Side-chain swaps in an antibody Fv designed against a DUF961 protein

The target was a DUF961 domain-containing protein from Bacilli, possibly a single domain of it, with this sequence: MKITMTEAVVKESFGDILYIGCEVKREYDRELPELERPIKSATVTVGAEKYDKSIEIKLEADEKGAIHLPNVKKFAKVKMTDFIYDPKAKANTFSGGDSGETTAWGTLNENFTATTVQAVNPADKLADENGEKNK

The binder was an antibody Fv that began as follows: VH: EVQLVESGAEVKKPGSSVKVSCKASGYNSKFYLIHWVRQAPGQGLEWMGGILHMYGEKYYAQKFQGRVTITADESTSTAYMELSSLRSEDTAVYYCARSFGSSLSKMDVWGQGTTVTVSS VL: QSALTQPASVSGSLGQSVTISCTGTSSNIGGYNGVSWYQQHPGKAPNLMIYETTRSSGVSNRFSGSKSGNTASLTISGLQAEDEADYYCSSADSNNRVVFGGGTKLTVL

Structure prediction before any mutation:
């Protein structure tokens, strides 16, 4: 079941959100420099005020198929657009050990997606087109 | 229970240094800063600096640049503030306080305060 | 001198309302950095009352915070004797340095 994480829900459940970084995976193409290769996937890592784990957010392509990488300074306050929580439960078992008994337990895979991750404060954007790098 | 527990009171001579500790417990300090804020007798609150615990990112008030050193030990969840070249006007209560990394002025938990007295 | 300007003192009668102002610049109060309000009783550590418009857990709804331009305000309604304390505003500037106001002594008459 997918849960829409509105700004109000995020504030209530997670509090403020801290940008850590973005891992970008690109399609292999030996004919292109690494940064010109098409983006295969991108995952943003954030921290939350009210949550004790890092949150990994997979970026979704927009309606035109483009993945928008964050343009945000490390440790900036951020907000997400189209932020979705999609938890998936998995049952696990182990048979063996000294007794030969079967044990079972559940794990919860917490999947988060968003279209963008943006700085709340415009001053926390990375420098732009005046020869500056975006990362 | 979230707690910040500071080291005990200090009496120091002018020209010496003091190092105050702040041990954090009851929360994951990974994304939180520890700030140091002092208050001289009858005076207001004065921010000295802070450290983002996990990442070692440090911030210093310009007034204290060169005299204050803020460090952290992740394995013990303890932050330290060292103030050098002490003068009588450094007599104050020294507080540590935490804030979430992106909410610097939101100091929601404070230590009990450490009294440092500088006298000859 | 404090980066944020507060009145040195304010007073009000029991049951009345009082507002404490905190004026800064566009780089702190007037920017995107949050504004905090602290209450401090004698001999105690400061206590966070409000961040932006959100009250800390356990803080009475008699306390409210607001901001317009470079000025933040703390309003305390229905004044009670225990509200008599020192009050500090705080924000951060564009260089990630925390700034405090000079403090306001609230006297309840």
């Amino acid at each position: 079941m997918k849960i829409t994480m509105t700004e109000a829900v995020v504030k209530e459940s997670f509090g403020d959100i801290l940008y850590i970084g973005c891992e970008v995976k690109r399609e292999y193409d030996r004919e292109l420099p690494e940064l010109e290769r098409p983006i295969k996937s991108a995952t943003v890592t954030v921290g939350a005020e009210k949550y004790d784990k890092s949150i990994e957010i997979k970026l979704e392509a927009d309606e035109k198929g483009a993945i928008h990488l964050p343009n945000v300074k490390k440790f900036a306050k951020v907000k997400m657009t189209d932020f979705i929580y999609d938890p998936k439960a998995k049952a696990n078992t182990f048979s063996g050990g000294d007794s030969g008994e079967t044990t079972a337990w559940g794990t919860l895979n917490e999947n988060f997606t968003a279209t963008t991750v943006q700085a709340v404060n415009p001053a926390d954007k990375l420098a732009d087109e005046n020869g500056e790098k975006n990362k | 229970e979230v707690q910040l527990v500071e080291s005990g009171a200090e009496v120091k001579k002018p020209g010496s240094s003091v190092k105050v500790s702040c041990k954090a417990s009851g929360y994951n300090s990974k994304f939180y800063l520890i700030h140091w804020v002092r208050q001289a007798p009858g005076q207001g609150l004065e921010w000295m600096g802070g450290i983002l615990h996990m990442y070692g990112e440090k911030y210093y008030a310009q007034k204290f640049q060169g005299r204050v050193t803020i460090t952290a030990d992740e394995s013990t969840s303890t932050a330290y503030m060292e103030l050098s070249s002490l003068r009588s006007e450094d007599t104050a209560v020294y507080y540590c306080a935490r804030s979430f990394g992106s909410s610097l002025s939101k100091m929601d938990v404070w230590g009990q305060g450490t009294t440092v007295t500088v006298s000859s | 001198q404090s980066a944020l300007t507060q009145p040195a003192s304010v007073s009000g009668s029991l049951g009345q309302s009082v507002t404490i102002s905190c004026t800064g610049t566009s780089s702190n109060i007037g920017g995107y950095n949050g504004v905090s309000w602290y209450q401090q009783h004698p001999g105690k550590a400061p206590n966070l009352m409000i961040y932006e418009t959100t009250r800390s857990s356990g803080v009475s709804n008699r306390f409210s915070g607001s901001k317009s331009g470079n000025t933040a305000s703390l309003t305390i309604s229905g004044l009670q004797a225990e509200d008599e304390a020192d009050y500090y505003c705080s924000s951060a500037d564009s260089n990630n340095r925390v700034v405090f106001g000079g403090g306001t002594k609230l006297t309840v008459l």

The site combined a nonpolar strand surface (Ile17, Leu18, Ile20, Gly47 and Ala48) with loops bearing Asp16, Glu49, Asp52, Ser54, Phe75, Lys77, Asn121 and Pro122. Target residues carry no prefix here, while H: and L: mark the binder's heavy and light chains, each numbered sequentially. All structures and binding outcomes were predicted by computer, and none was measured. Each variant was built on the running best, initially the starting design, and its swaps were dropped unless noted.

The first variant combined H:Asn28 to Phe in CDR-H1 with H:Ser103 to Gly in CDR-H3. The asparagine had hydrogen-bonded to the Asp52 backbone, and the serine to Asp16. Binding-wise, the variant was predicted to be impaired. It could not be placed reliably on the target. Neither replacement has a side chain that forms such bonds, so either could have been responsible.

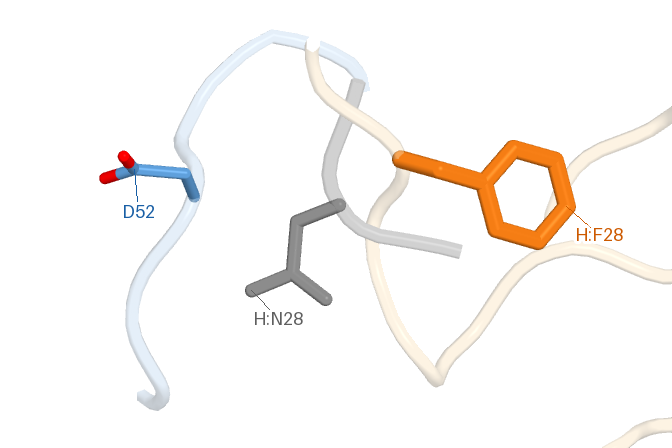
H:Asn28 to Phe near Asp52, overlaid on the earlier pose, with the old side chain gray, the new one orange and the target blue. Throughout, dashed lines are the polar contacts of just the one model drawn; the text follows the consensus of the predictions, so the two can differ.

H:Phe100 to Asn changed a CDR-H3 residue that had rested against Asp16, Ile17, Leu18, Gly47, Ala48 and Glu49. With asparagine in place, predicted binding was far weaker than for the running best. No dependable pose emerged, but a small polar amide probably could not cover the surface that the ring had buried.

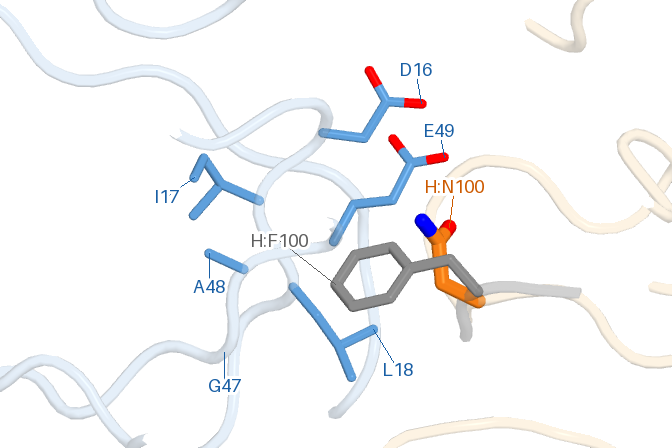
H:Phe100 to Asn, overlaid on the earlier pose, with Asp16, Ile17, Leu18, Gly47, Ala48 and Glu49.

H:Phe100 to Lys took the same ring off the same patch. The variant's modelled grip on the target loosened greatly, and its position was uncertain. Although Asp16 and Glu49 bordered the patch, a flexible, positively charged chain was apparently a poor substitute for a flat hydrophobic face.

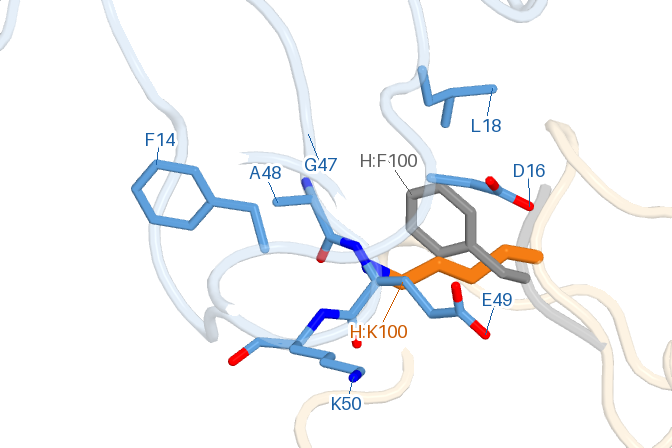
H:Phe100 to Lys, overlaid on the earlier pose, with target residues including Asp16, Leu18 and Glu49.

H:Tyr55 to Leu in CDR-H2 was paired with L:Tyr51 to Leu in the framework. H:Tyr55 had lain against Ile20 and Phe75, while L:Tyr51 had grazed Asp16. In terms of predicted binding, the pair presumably made the binder inferior to the running best. The new contacts were unresolved. Lost aromatic packing at Phe75 was a plausible cause, though neither swap was tested alone.

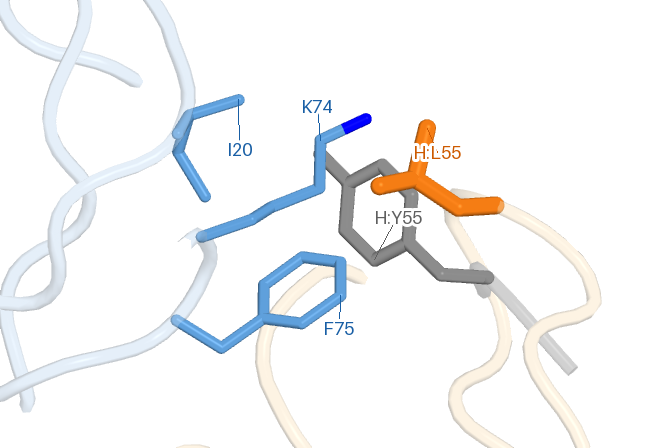
H:Tyr55 to Leu beside Ile20, Lys74 and Phe75.

H:Glu57 to Thr, at a CDR-H2 position that had just reached Phe75, was combined with H:Phe100 to Lys on the strand patch. As for this pair, the binder was computed to bind far worse, and no clear pose was found. The lysine had caused a large drop by itself and probably sufficed here too.

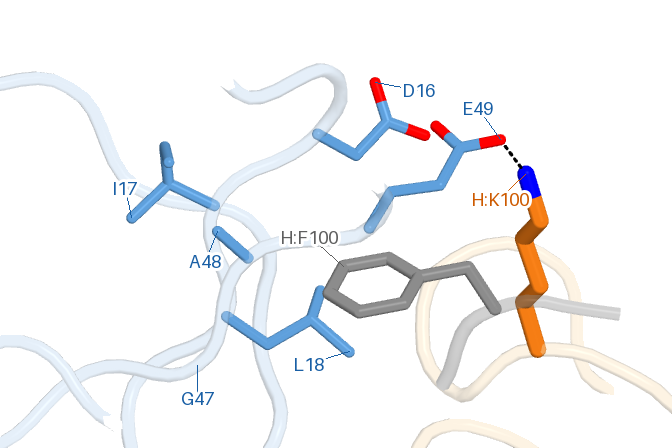
H:Phe100 to Lys among Asp16, Ile17, Leu18, Gly47, Ala48 and Glu49.

H:Met54 to Ser in CDR-H2 came with L:Asn28 to Asp in CDR-L1. Neither old residue had touched the target consistently. The prediction flagged a possible affinity gain, and this variant became the running best. The new residues made no lasting contact either, but H:Asp108 no longer sat close to the like-charged Glu49. Reduced repulsion may have helped, although neither swap could be credited individually.

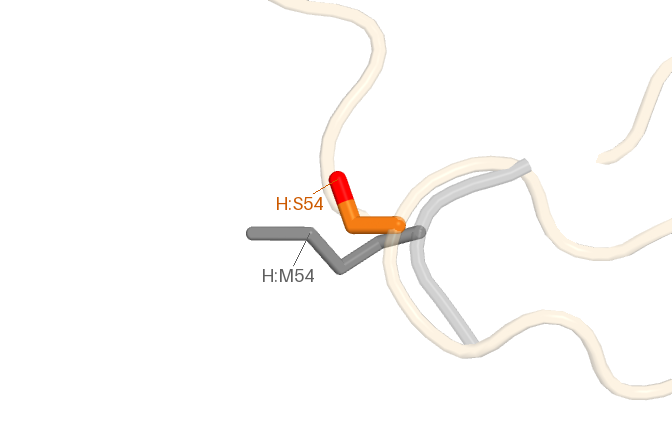
H:Met54 to Ser, with no target residue near enough to be drawn.

H:Phe100 to Ile, on the strand patch, accompanied L:Asn33 to Ser, at a CDR-L1 position that had brushed Asn121. Binding-wise, the variant was predicted to be severely impaired, and its placement was unreliable. Given the earlier swaps at H:Phe100, loss of the ring was the likelier cause, which would mean that hydrophobicity alone was not enough there.

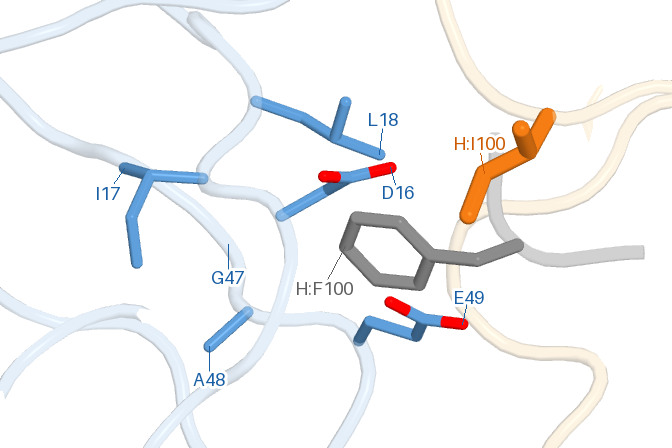
H:Phe100 to Ile with Asp16, Ile17, Leu18, Gly47, Ala48 and Glu49.

H:Ser102 to Glu altered a CDR-H3 residue nestled against Leu18 and Lys77. With glutamate in place, computed binding was much weaker than for the running best. No trustworthy pose was obtained. Any attraction to Lys77 may have been outweighed by the difficulty of fitting a longer, charged side chain beside Leu18.

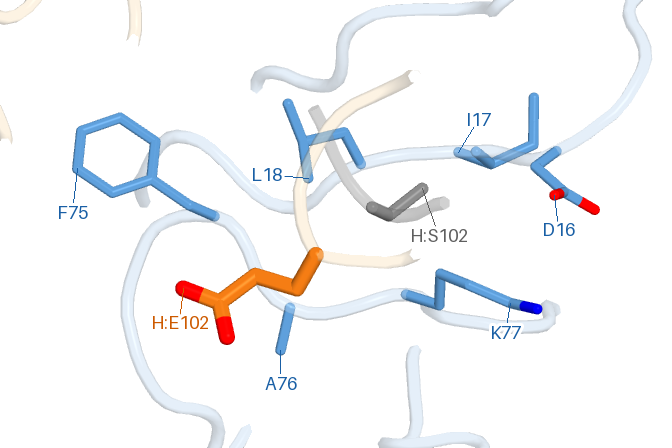
H:Ser102 to Glu with target residues including Asp16, Leu18 and Lys77.

H:Ser103 to Arg replaced the neighboring serine, which had hydrogen-bonded to Asp16. The variant's predicted grip loosened sharply, and its contacts could not be assigned. Arginine can pair with aspartate, but its length and the nearby positive charge of Lys77 may have made it less suitable than a short hydroxyl side chain.

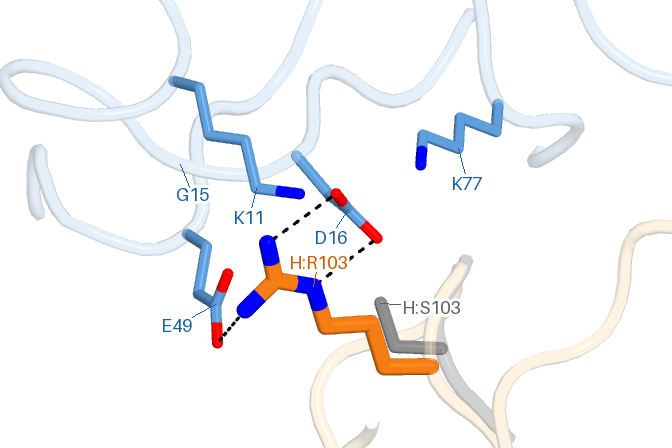
H:Ser103 to Arg near Lys11, Gly15, Asp16, Glu49 and Lys77.

H:Ser103 to Phe was tried with L:Tyr51 to His. The serine had bonded to Asp16, and the tyrosine had lightly touched Asp16 and Lys77. In terms of modelled binding, these swaps presumably left the binder inferior to the running best. H:Phe103 leaned on Asp16 and Lys77 without the hydrogen bond, and L:His51 had no stable contact. H:Ser102 gained a bond to the Lys77 backbone, but H:Asn28 and H:Tyr32 lost theirs to the backbones of Asp52 and Glu49, and H:Phe31 left Ser54. The added bulk may have shifted the Fv at the expense of CDR-H1.

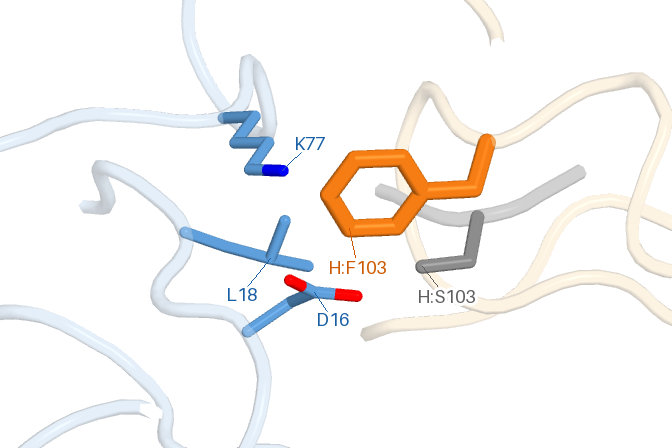
H:Ser103 to Phe beside Asp16, Leu18 and Lys77.

H:Leu52 to Val in CDR-H2 was combined with H:Gly101 to Ser in CDR-H3. The leucine had pressed against Phe75, and the glycine had skimmed Leu18 and Phe75. As for these swaps, the binder ended up binding worse in the prediction. Both new residues met Phe75, but H:Phe100 lost its contact with Ile17. One or both swaps may have disturbed the seating of that ring.

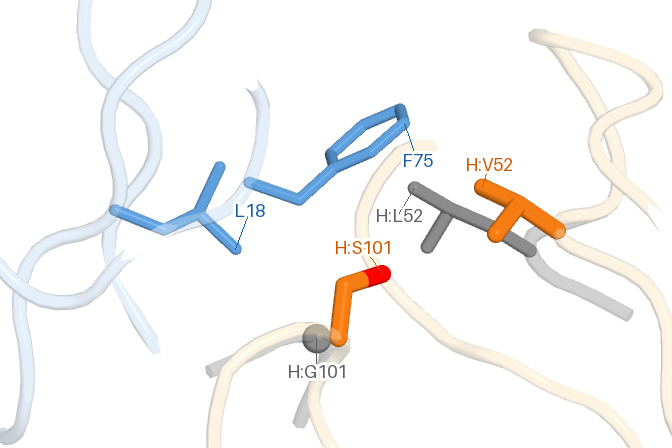
H:Gly101 to Ser and H:Leu52 to Val with Leu18 and Phe75.

H:Ser102 to Trp put an indole where serine had met Leu18 and Lys77. The prediction flagged a possible large affinity loss. The tryptophan lay against Phe75 instead, while H:Glu57 lost contact with Phe75, H:Tyr55 with Ile20 and H:Phe31 with Ser54. H:Asp108 also came close to Glu49 again. The ring was probably too large for the serine's niche and displaced the surrounding interface.

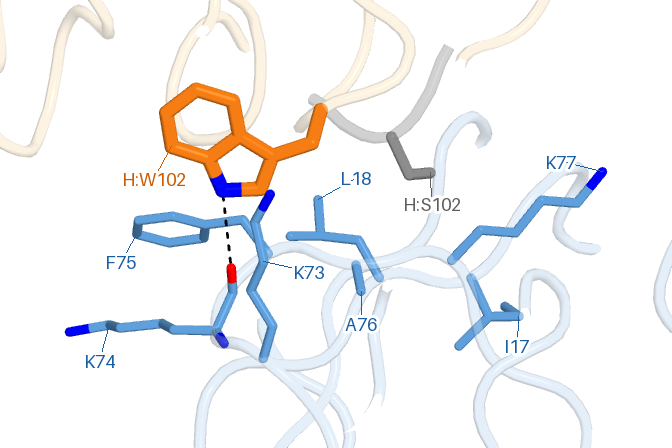
H:Ser102 to Trp with target residues including Leu18, Phe75 and Lys77.

L:Ser94 to Asp changed a CDR-L3 residue that had made no consistent target contact. Binding-wise, the variant was predicted to be improved, and it became the running best. The aspartate hydrogen-bonded to Asn121 and rested against Ala123. Its carboxylate, a good hydrogen-bond acceptor with more reach than serine, probably extended the light chain's small foothold.

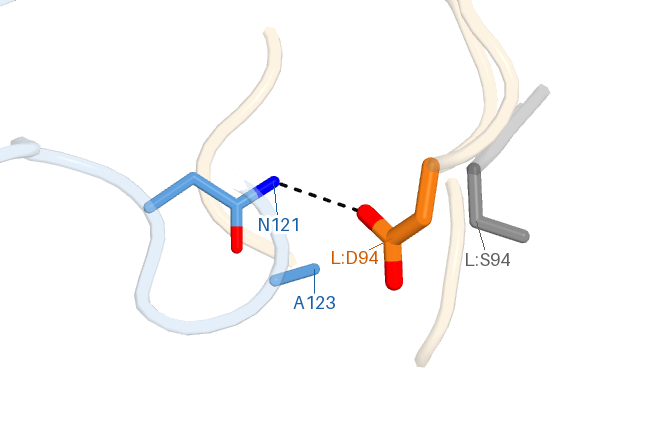
L:Ser94 to Asp beside Asn121 and Ala123.

H:Tyr55 to His and H:Glu57 to Met were made together. Both old residues had lain against Phe75, and the tyrosine also against Ile20. With these swaps in place, binding was expected to be far weaker than for the running best. The pose was uncertain. As in the leucine variant, a smaller residue in place of H:Tyr55 may have covered this hydrophobic surface less well, though the methionine could also have contributed.

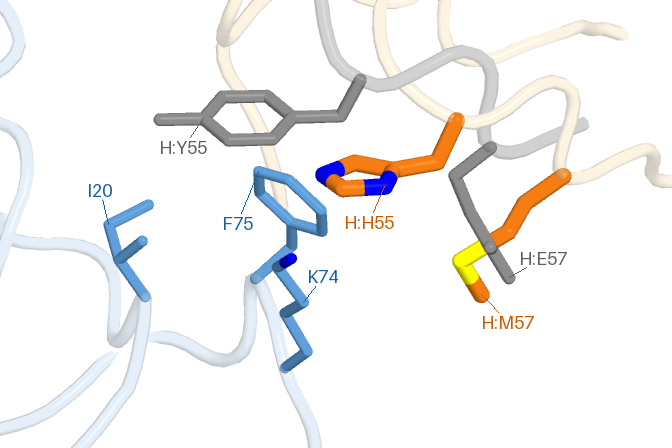
H:Tyr55 to His and H:Glu57 to Met near Ile20, Lys74 and Phe75.

H:Ser29 to Leu and H:Lys30 to Gln changed adjacent CDR-H1 residues. The serine had lacked a regular target partner, and the lysine had hydrogen-bonded to Ser54. The variant's computed grip tightened, and it became the running best. Neither new residue touched the target steadily, and the Ser54 bond was gone, so the contacts did not explain the gain.

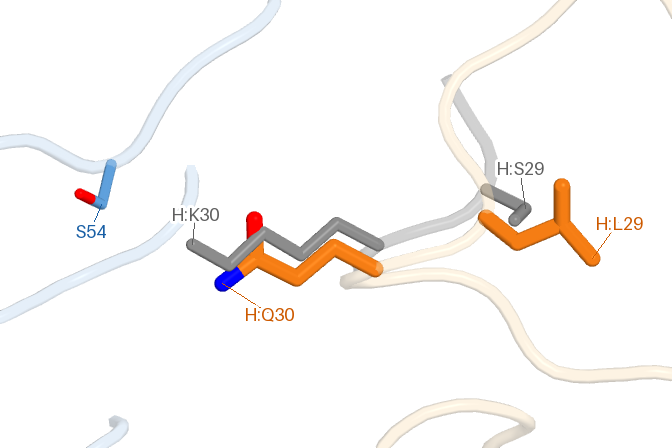
H:Lys30 to Gln and H:Ser29 to Leu near Ser54.

H:Ser102 to His replaced a serine that now hydrogen-bonded to the Ile17 backbone as well as touching Leu18 and Lys77. In terms of predicted binding, the swap presumably made the binder far inferior to the running best. The histidine lay against Phe75 and Ala76, formed a backbone-to-backbone hydrogen bond with Phe75 and bonded to Asp124. Meanwhile H:Tyr55 traded Ile20 for Lys74, H:Glu57 left Phe75 and H:Phe100 left Ile17. As with tryptophan, the new contacts apparently could not repay the disrupted packing.

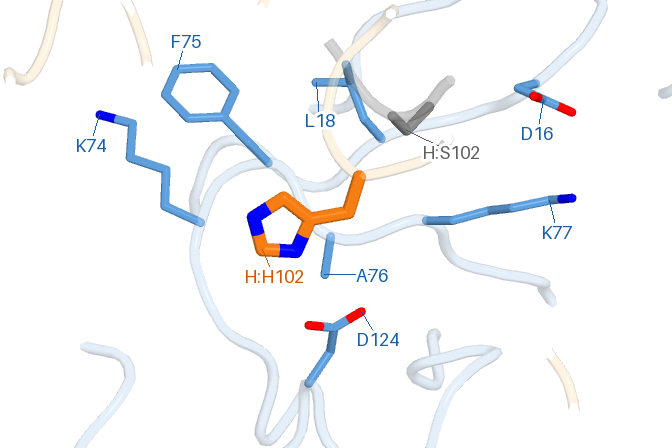
H:Ser102 to His with target residues including Leu18, Phe75, Ala76, Lys77 and Asp124.

H:Phe100 to His exchanged the ring spanning Asp16 through Leu18 and Gly47 through Glu49 for an imidazole. The prediction flagged a possible large affinity loss. Histidine kept Leu18, Ala48 and Glu49 and hydrogen-bonded to the Ala48 backbone, but no longer reached Asp16, Ile17 or Gly47. H:Ser102 met Asp16 while losing Ile17 and Lys77, and H:Ser103 lost its bond to Asp16. The smaller, more polar ring probably neither covered the patch nor held CDR-H3 in position.

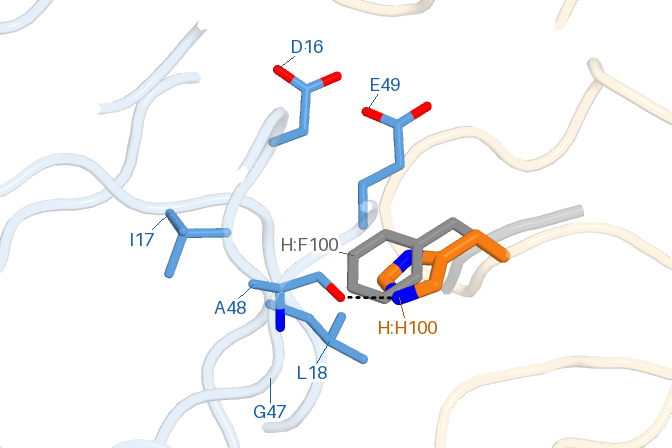
H:Phe100 to His among Asp16, Ile17, Leu18, Gly47, Ala48 and Glu49.

The best design overall carried H:Ser29 to Leu, H:Lys30 to Gln, H:Met54 to Ser, L:Asn28 to Asp and L:Ser94 to Asp. It was predicted to bind far better than the starting design, with moderate confidence in the modelled interface.

Its sequence was: VH: EVQLVESGAEVKKPGSSVKVSCKASGYNLQFYLIHWVRQAPGQGLEWMGGILHSYGEKYYAQKFQGRVTITADESTSTAYMELSSLRSEDTAVYYCARSFGSSLSKMDVWGQGTTVTVSS VL: QSALTQPASVSGSLGQSVTISCTGTSSDIGGYNGVSWYQQHPGKAPNLMIYETTRSSGVSNRFSGSKSGNTASLTISGLQAEDEADYYCSSADDNNRVVFGGGTKLTVL

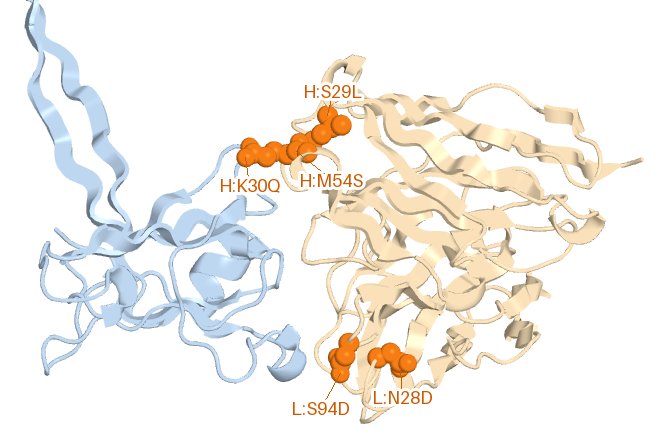
The whole final complex, with the target pale blue, the binder pale orange and side chains that differ from the start as orange spheres.

Taken together, the predictions favored a binder anchored by CDR-H3, with a flat, nonpolar H:Phe100 on the strand patch and small hydroxyl side chains at H:Ser102 and H:Ser103, bonding to the Ile17 backbone and Asp16. They also favored keeping H:Leu52, H:Tyr55 and H:Glu57 around Phe75, although these were changed only in paired swaps. The best design retained H:Phe31 on Leu18 and Ile20, H:Asn28 at the Asp52 backbone, a salt bridge from H:Lys106 to Glu49 and L:Tyr32 against Pro122, none of which was tested alone. Predicted gains came at the periphery, most clearly from L:Asp94 reaching Asn121. The changes to avoid, on this evidence, were replacing H:Phe100, putting bulky or charged residues at H:Ser102 or H:Ser103, and adding contacts at the cost of existing packing on the strands.